Client: A cysteine stands out at this site, the first of a Cys-x-x-Cys motif in an HMA domain-containing protein from Candidatus Wolfebacteria.

The target is: MKYEFLIKTDCSACLGIIPEFIKKIDGVKSVEFDLNNGRVIINYEGGLSRERIIKIIKEKTGYEVQ

My starting antibody Fv is: VH: EVQLVESGGGLVQPGGSLRLSCAASGFTSSNQVMSWVRQAPGKGLEWVSVILGNGEIYYADSVKGRFTISRHNSKNTLYLQMNSLRAEDTAVYYCARYGQKRIVWGQGTTVTVSS VL: DIVMTQSPSFLSASVGDRVTITCRASQGISSIFLAWYQQKPGKAPKLLIYAASNLRSGVPSRFSGSGSGTEFTLTISSLQPEDFATYYCQQVESIDSLTFGQGTKLEIK

Co-folded model of the target and the binder:
């Protein structure tokens, strides 16, 4: 299934860290990031809800995620 | 204002130990991506270590087994414990936060490892 | 580890010149994982460009970045006195080795 998030940033180091953290979440098969609008799309095969995945990303990074 | 201030640098003999501190202000550091980066005199930047908001830790191969990154949540402070120091560890050590909007760097603290 | 190699290591140029600095990765990386920094003596590094080509807010438009795969460039279209500094690229594709290029020192001719 695909989950979509919004993470706005203008820091390349932060951008690279975001996909890397997400790739390491069990069940994440791929991560796409659109710099123009801050959209992150993941292909996910696992039991976690979108809201739980958002919480994991916030815990790993401290970033605001929608 | 988001600010990082490093301290704890100094002169130490090879084989010695030193603990660097990075005091954070203007944000809570305990859930942030924090990193140490060093720069030897006249040389380029070298990444040393990173700690993630969830506590995951990574080190450069050159420091694995000798350096330990950690943080103290109630003191809002990041640490770098440096053991078994070598002459090649001589550098300015910067602390950095990889924030969502920008990277914040400290001013650096100098470590000199010399006989 | 992904090794980042910059060229040239040293560049002498005059105010008003156009300069180009190249960064090569030892393996292909996505452009979103490539950053450029400026560092002046005694100062912490300053982020200029993120995701290979995006200017950080407040960075002058004379700076630009491009590239993909293994080769990335930083260009300064008309050097100003404040641009004489050392420039670094950094890859962040692998969180366990957030490696920098060795730097390019840009000096006044």
């Amino acid at each position: 299934m695909k989950y979509e998030f919004l993470i706005k940033t203008d820091c390349s180091a932060c951008l690279g860290i975001i996909p890397e953290f997400i790739k390491k979440i069990d069940g994440v098969k791929s991560v796409e990031f659109d710099l123009n609008n801050g959209r992150v799309i993941i292909n996910y095969e696992g039991g976690l809800s979108r809201e739980r995945i958002i919480k994991i990303i916030k815990e790993k990074t401290g970033y605001e995620v929608q | 204002e988001v600010q990082l201030v490093e301290s704890g640098g100094g002169l130490v003999q090879p084989g010695g130990s030193l603990r660097l501190s990075c005091a954070a202000s203007g944000f809570t550091s305990s859930n942030q991506v924090m990193s140490w980066v060093r720069q030897a005199p006249g040389k380029g930047l070298e990444w040393v270590s990173v700690i993630l908001g969830n506590g995951e830790i990574y080190y450069a191969d050159s420091v694995k087994g000798r350096f330990t990154i950690s943080r103290h949540n109630s003191k809002n402070t990041l640490y770098l414990q440096m053991n078994s120091l070598r002459a090649e560890d001589t550098a300015v050590y910067y602390c950095a936060r990889y924030g969502q909007k920008r990277i914040v760097w400290g001013q650096g603290t100098t470590v000199t490892v010399s006989s | 580890d992904i090794v980042m190699t910059q060229s040239p290591s040293f560049l002498s140029a005059s105010v008003g010149d156009r300069v180009t600095i190249t960064c090569r990765a030892s393996q292909g990386i996505s452009s979103i994982f490539l950053a450029w920094y400026q560092q002046k003596p005694g100062k912490a590094p300053k982020l200029l460009i993120y995701a290979a080509s995006n200017l950080r807010s407040g960075v002058p438009s004379r700076f630009s970045g491009s590239g993909s795969g293994t080769e990335f460039t930083l260009t300064i279209s008309s050097l100003q006195p404040e641009d004489f500094a050392t420039y670094y690229c950094q890859q962040v594709e692998s969180i366990d080795s957030l490696t920098f290029g060795q730097g390019t020192k840009l000096e006044i001719k």

Consultant: All structures and outcomes here come from a prediction model, so real binding may differ. H: and L: mark the antibody's heavy and light chains, each numbered sequentially. Unprefixed residues, like that cysteine, Cys11, are the target's.

Client: Take H:Asn54 to Asp, L:Ile32 to Leu and L:Asn54 to Tyr. H:Asn54 contacts Glu59 and Lys60, L:Ile32 grazes Ser12, Leu15 and Phe33, and L:Asn54 grazes Leu35.

Consultant: This mutant is predicted to bind better and becomes the current lead. H:Asp54 adds a salt bridge to Lys60, L:Leu32 packs against Phe33 and Leu35, and L:Tyr54 against Leu35. Charge pairing and hydrophobic cover may both contribute.

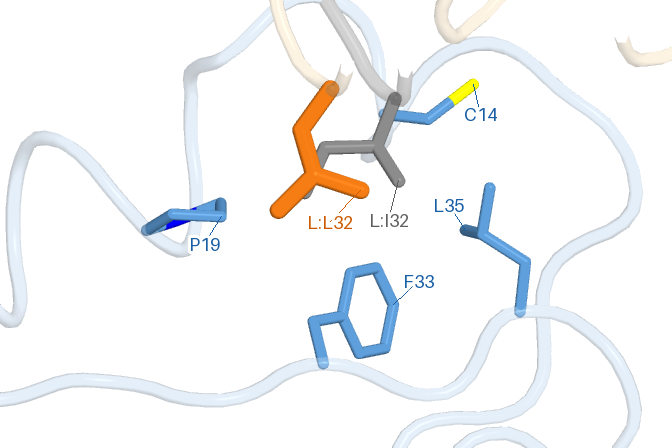
L:Ile32 to Leu near Phe33 and Leu35, with the old side chain gray, the new orange and target residues blue. Only one of the repeated predictions is pictured each time, with dashes for its possible hydrogen bonds; the text goes by what most predictions agree on, which may be fewer bonds.

Client: What about H:Tyr98 to Lys, H:Arg102 to Trp and L:Val92 to Ile? H:Tyr98 meets Ile17 and Tyr63, while the others brush Asp10 and Gly16 respectively.

Consultant: A predicted loss. L:Ile92 gains packing and H:Trp102 adds nothing. H:Lys98 lies against Ala13, where a charge may be unwelcome.

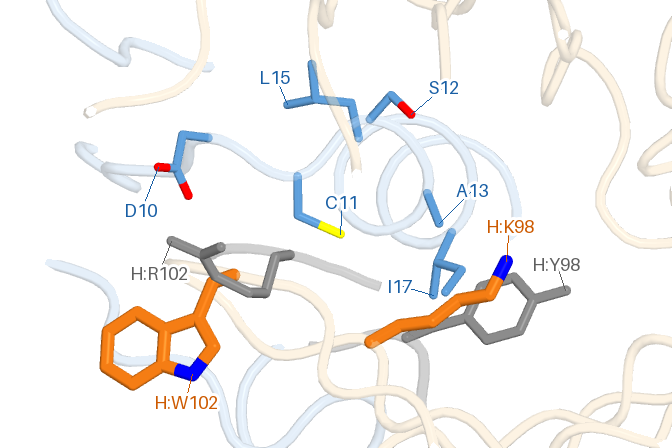
H:Tyr98 to Lys and H:Arg102 to Trp, with Asp10, Ala13 and Ile17.

Client: And H:Gly53 to Arg, H:Asp54 to His and L:Tyr54 to Ile? The heavy pair hydrogen-bonds to the Lys60 and Glu59 backbone, and the tyrosine covers Leu35.

Consultant: That scores far below the current lead, with no reliable binding mode. Trading an acid for positive charge beside Lys60 could be responsible.

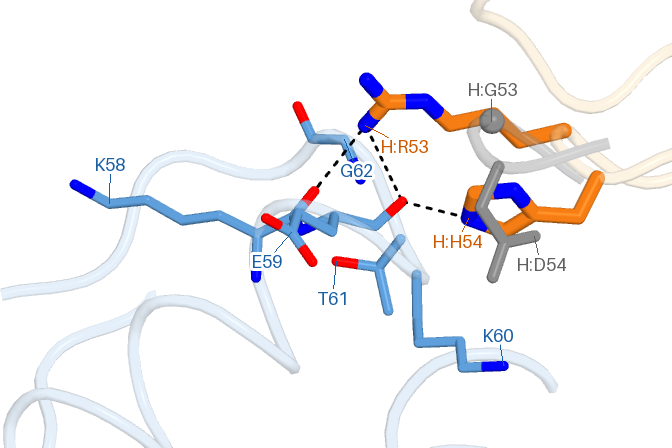
H:Asp54 to His and H:Gly53 to Arg, with Glu59 and Lys60.

Client: Consider L:Val92 to Phe, L:Ile95 to Val and L:Leu98 to Trp. L:Val92 skims Gly16, L:Ile95 touches Ile17, Glu20 and Phe21, and L:Leu98 has no lasting contact.

Consultant: A large predicted gain, making this the current lead. L:Phe92 covers Ser12 and Ala13, L:Trp98 reaches Ala13 and Ile17, and L:Val95 bonds to Glu20 through its backbone. The rings plausibly fill space over the helix's small residues, though no change is isolated.

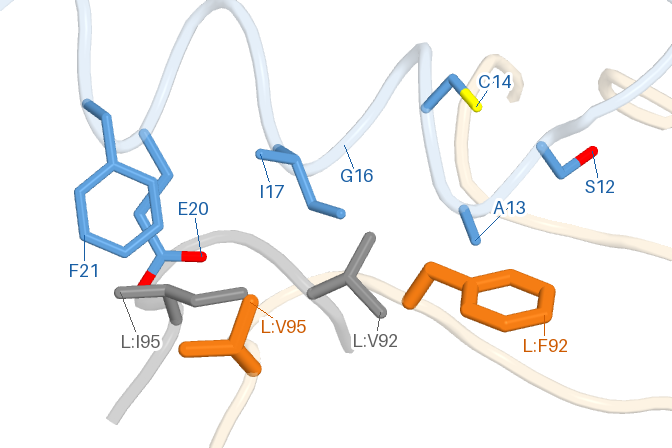
L:Ile95 to Val and L:Val92 to Phe, with Ser12, Ala13, Glu20 and Phe21.

Client: How about H:Leu52 to Ile, L:Leu32 to Ile and L:Tyr50 to Asp? They rest on Phe21, on Phe33 and Leu35, and on Asp10, respectively.

Consultant: They are predicted to impair binding severely, and the model finds no dependable arrangement. L:Asp50 might repel Asp10.

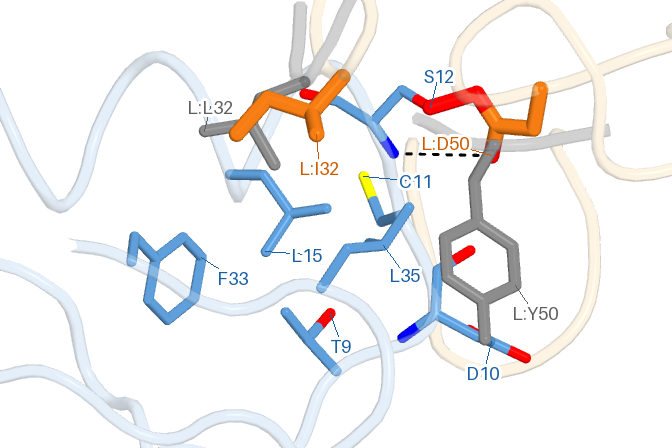
L:Leu32 to Ile and L:Tyr50 to Asp, with Asp10, Phe33 and Leu35.

Client: Take H:Gln32 to Ser, L:Leu34 to Ser and L:Val95 to Asn. The first two graze Gly62 and Ser12, while the valine sits on Glu20 and Phe21.

Consultant: The mutant is predicted to bind much worse. L:Ser34 gains a backbone bond with Ser12, but H:Ser32 and L:Asn95 lose touch with the target. A polar amide probably suits Phe21 poorly.

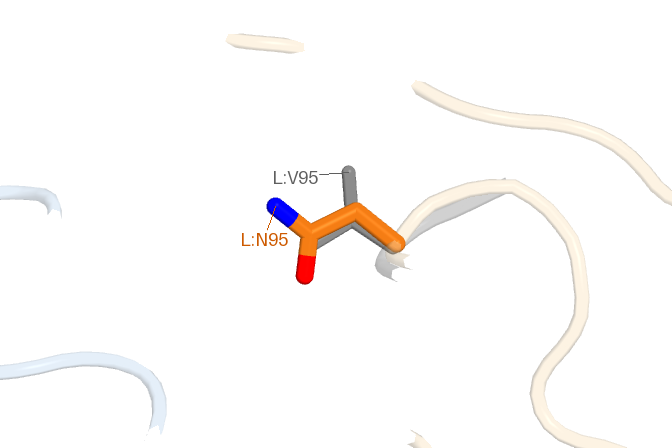
L:Val95 to Asn, with the old binder laid onto the new pose and no target residue near enough to draw.

Client: What about L:Ser94 to Tyr alone? The serine hydrogen-bonds to Glu20.

Consultant: A large predicted loss. Tyrosine only brushes Glu20, presumably because its hydroxyl sits too far out to replace the serine's.

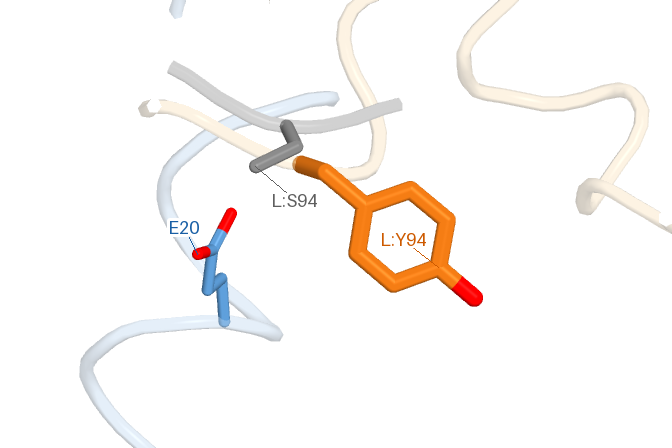
L:Ser94 to Tyr beside Glu20.

Client: And L:Leu32 to Ile alone, where leucine covers Phe33 and Leu35?

Consultant: It is predicted to be neutral, so leucine stays. Isoleucine keeps Phe33 but loses Leu35, suggesting that this patch tolerates either hydrophobic shape.

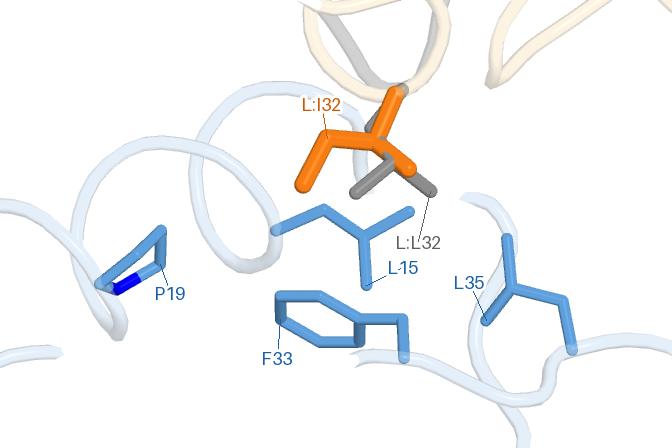
L:Leu32 to Ile, with Phe33 and Leu35.

Client: Suppose that change accompanies L:Tyr54 to Asn and L:Val95 to Ile. The tyrosine contacts Leu35 and bonds to Asn36, and the valine meets Glu20 and Phe21.

Consultant: This scores far below the current lead. L:Ile32 still packs well, but L:Asn54 loses contact and L:Ile95 merely skims Ile17. Since L:Ile32 alone is neutral, the other two are the likelier causes.

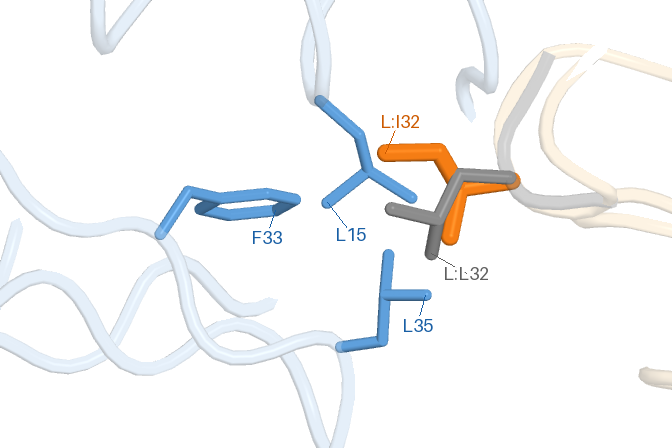
L:Leu32 to Ile near Leu15, Phe33 and Leu35, with the old binder laid onto the new pose.

Client: What of H:Tyr98 to His, H:Arg102 to Gln and L:Val95 to Ile? The tyrosine lies on Cys11 and Ala13, the arginine grazes Asp10, and the valine holds Glu20 and Phe21.

Consultant: Together they are predicted to be deleterious. H:His98 keeps Ala13 and H:Gln102 gains a backbone bond with Asp10, but L:Ile95 again loses both partners. Its extra carbon may fit poorly in this remodelled loop.

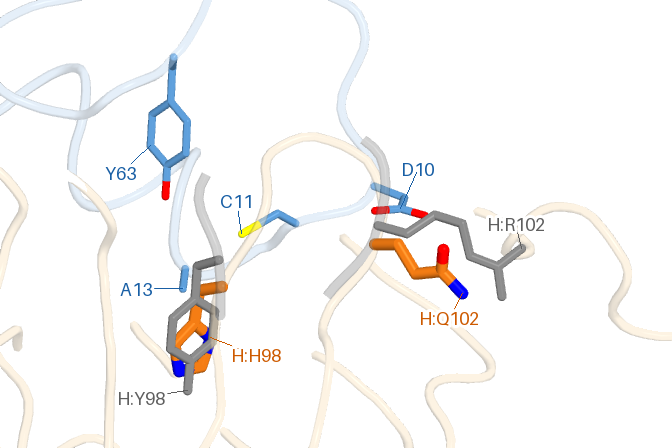
H:Tyr98 to His and H:Arg102 to Gln, with Asp10, Cys11 and Ala13.

Client: How does L:Ser94 to Asn fare, given the serine's bond to Glu20?

Consultant: It is predicted to bind worse, though less drastically than tyrosine. Asparagine also loses the bond, so polarity apparently needs the proper reach.

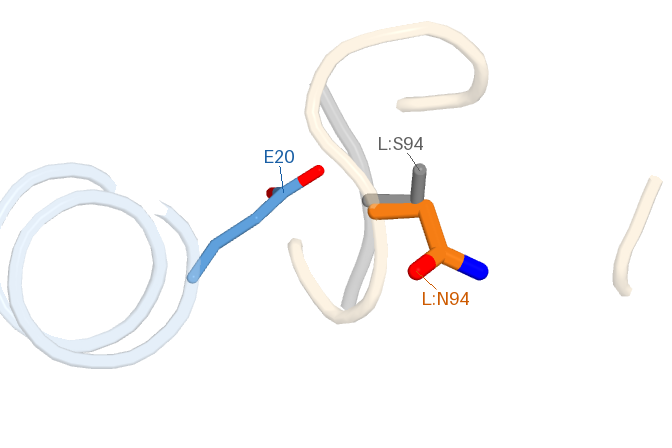
L:Ser94 to Asn beside Glu20.

Client: And H:Tyr98 to His alone, replacing the ring on Cys11 and Ala13?

Consultant: That is predicted to be beneficial and becomes the current lead. Histidine keeps Ala13, while H:Leu52 picks up Ile17. Some hydrogen bonds disappear elsewhere, so the contacts don't clearly explain the gain. The previous histidine mutant's loss probably arises from its accompanying changes.

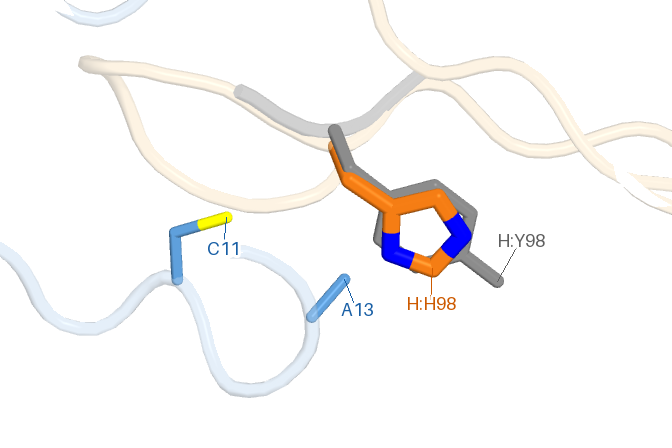
H:Tyr98 to His, with Cys11 and Ala13.

Client: Consider H:Asp54 to Tyr, H:Arg102 to Tyr and L:Phe92 to Lys. The aspartate pairs with Lys60, the arginine brushes Asp10, and the phenylalanine covers Ser12 and Ala13.

Consultant: A large predicted loss, with no trustworthy placement. Removing a salt bridge and putting charge against Ala13 could each hurt.

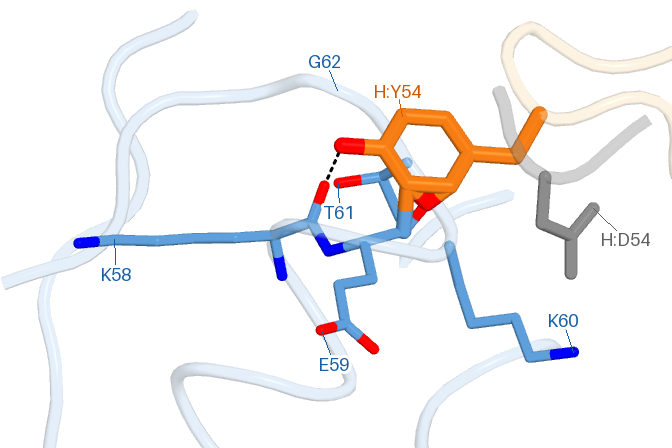
H:Asp54 to Tyr, with Glu59 and Lys60.

Client: What about H:Tyr58 to Phe, H:Gly99 to Tyr and H:Gln100 to Leu? The tyrosine touches Phe21, the glycine skims both cysteines and their neighbours, and the glutamine meets Tyr63 and the Glu64 backbone.

Consultant: The mutant scores far below the current lead. H:Leu100 packs against Ile7, Thr9, Cys14 and Tyr63, yet H:Tyr99 adds little and H:Phe58 leaves Phe21. The L:Ser94 bond also goes, so local gains may come at the expense of the wider fit.

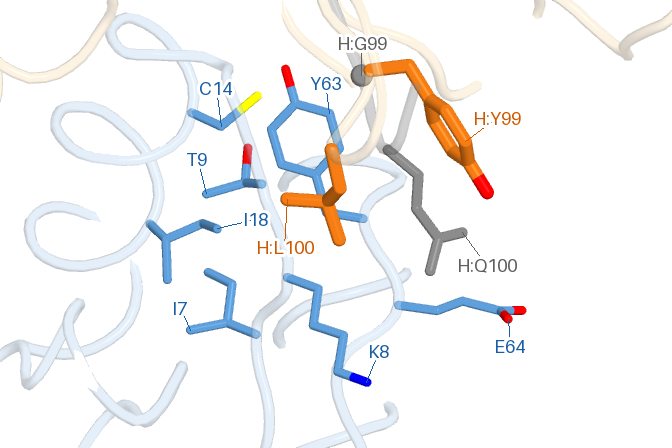
H:Gln100 to Leu and H:Gly99 to Tyr, with Ile7, Thr9, Cys14 and Tyr63.

Client: Take H:Leu52 to Ala, L:Tyr54 to Ser and L:Ser94 to Gly. The leucine covers Ile17 and Phe21, the tyrosine Leu35 and Asn36, and the serine bonds to Glu20.

Consultant: They are predicted to impair binding greatly. H:Ala52 keeps only Phe21, while L:Ser54 and L:Gly94 hardly reach the target. All three are likely too short.

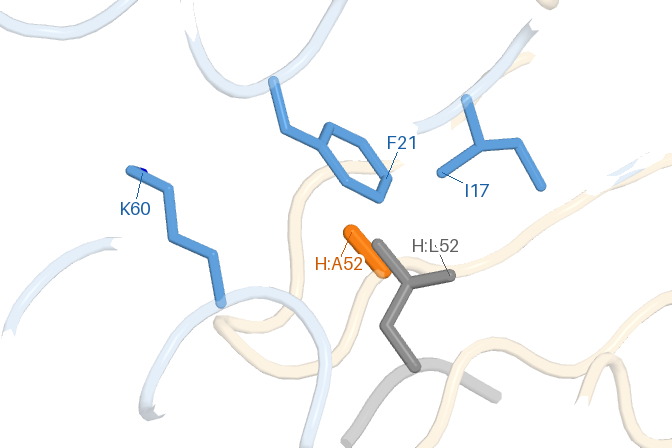
H:Leu52 to Ala, with Ile17 and Phe21.

Client: And H:Tyr58 to Trp, L:Tyr54 to His and L:Arg56 to Gln? The tyrosines meet Phe21 and the Leu35–Asn36 pair respectively, and the arginine grazes Asp10.

Consultant: This is predicted to bind much worse. L:Gln56 hydrogen-bonds to Asp10, but H:Trp58 loses Phe21 and L:His54 only skims Leu35. Other rings seem not to reproduce tyrosine's fit.

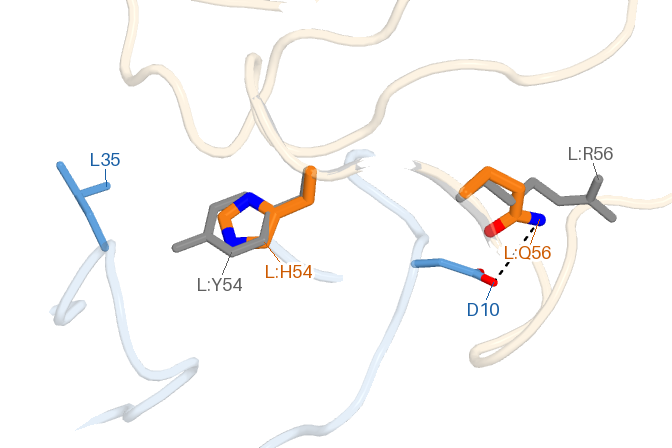
L:Tyr54 to His and L:Arg56 to Gln near Asp10 and Leu35, with the old binder laid onto the new pose.

Client: Which design is best overall?

Consultant: The current lead, carrying H:Asp54, H:His98, L:Leu32, L:Tyr54, L:Phe92, L:Val95 and L:Trp98. It is predicted to bind far better than the start, with a confidently modelled interface.

Its sequence is: VH: EVQLVESGGGLVQPGGSLRLSCAASGFTSSNQVMSWVRQAPGKGLEWVSVILGDGEIYYADSVKGRFTISRHNSKNTLYLQMNSLRAEDTAVYYCARHGQKRIVWGQGTTVTVSS VL: DIVMTQSPSFLSASVGDRVTITCRASQGISSLFLAWYQQKPGKAPKLLIYAASYLRSGVPSRFSGSGSGTEFTLTISSLQPEDFATYYCQQFESVDSWTFGQGTKLEIK

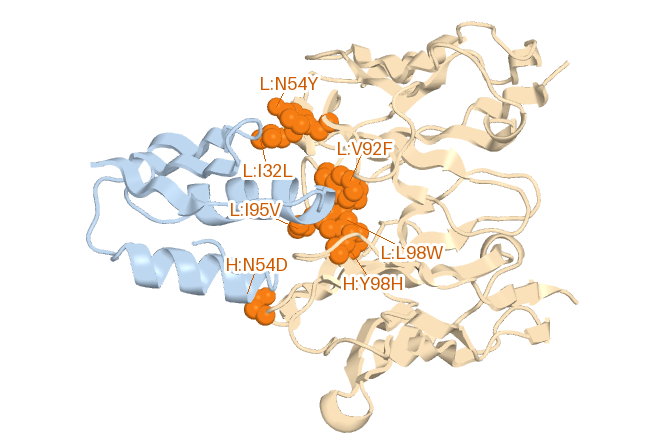
The final complex, target pale blue and binder pale orange, with side chains that differ from the start as orange spheres.

Client: So what does this target want?

Consultant: The predictions favor rings over the Ser12–Ile17 stretch, from L:Phe92, L:Trp98 and H:His98, with H:Leu52, H:Tyr58 and L:Val95 around Phe21. Glu20 prefers the short hydroxyl of L:Ser94. Lys60 suits the acids H:Asp54 and H:Glu56, alongside backbone bonding from H:Gly53. Phe33 accepts leucine or isoleucine at L:32, while Leu35 and Asn36 suit L:Tyr54.

The predictions disfavor replacing L:Ser94. Less certainly, since these changes come in groups, they argue against lysine near Ala13, positive charge near Lys60, acid near Asp10, isoleucine or asparagine at L:95 in the remodelled loop, and replacing H:Tyr58 or L:Tyr54.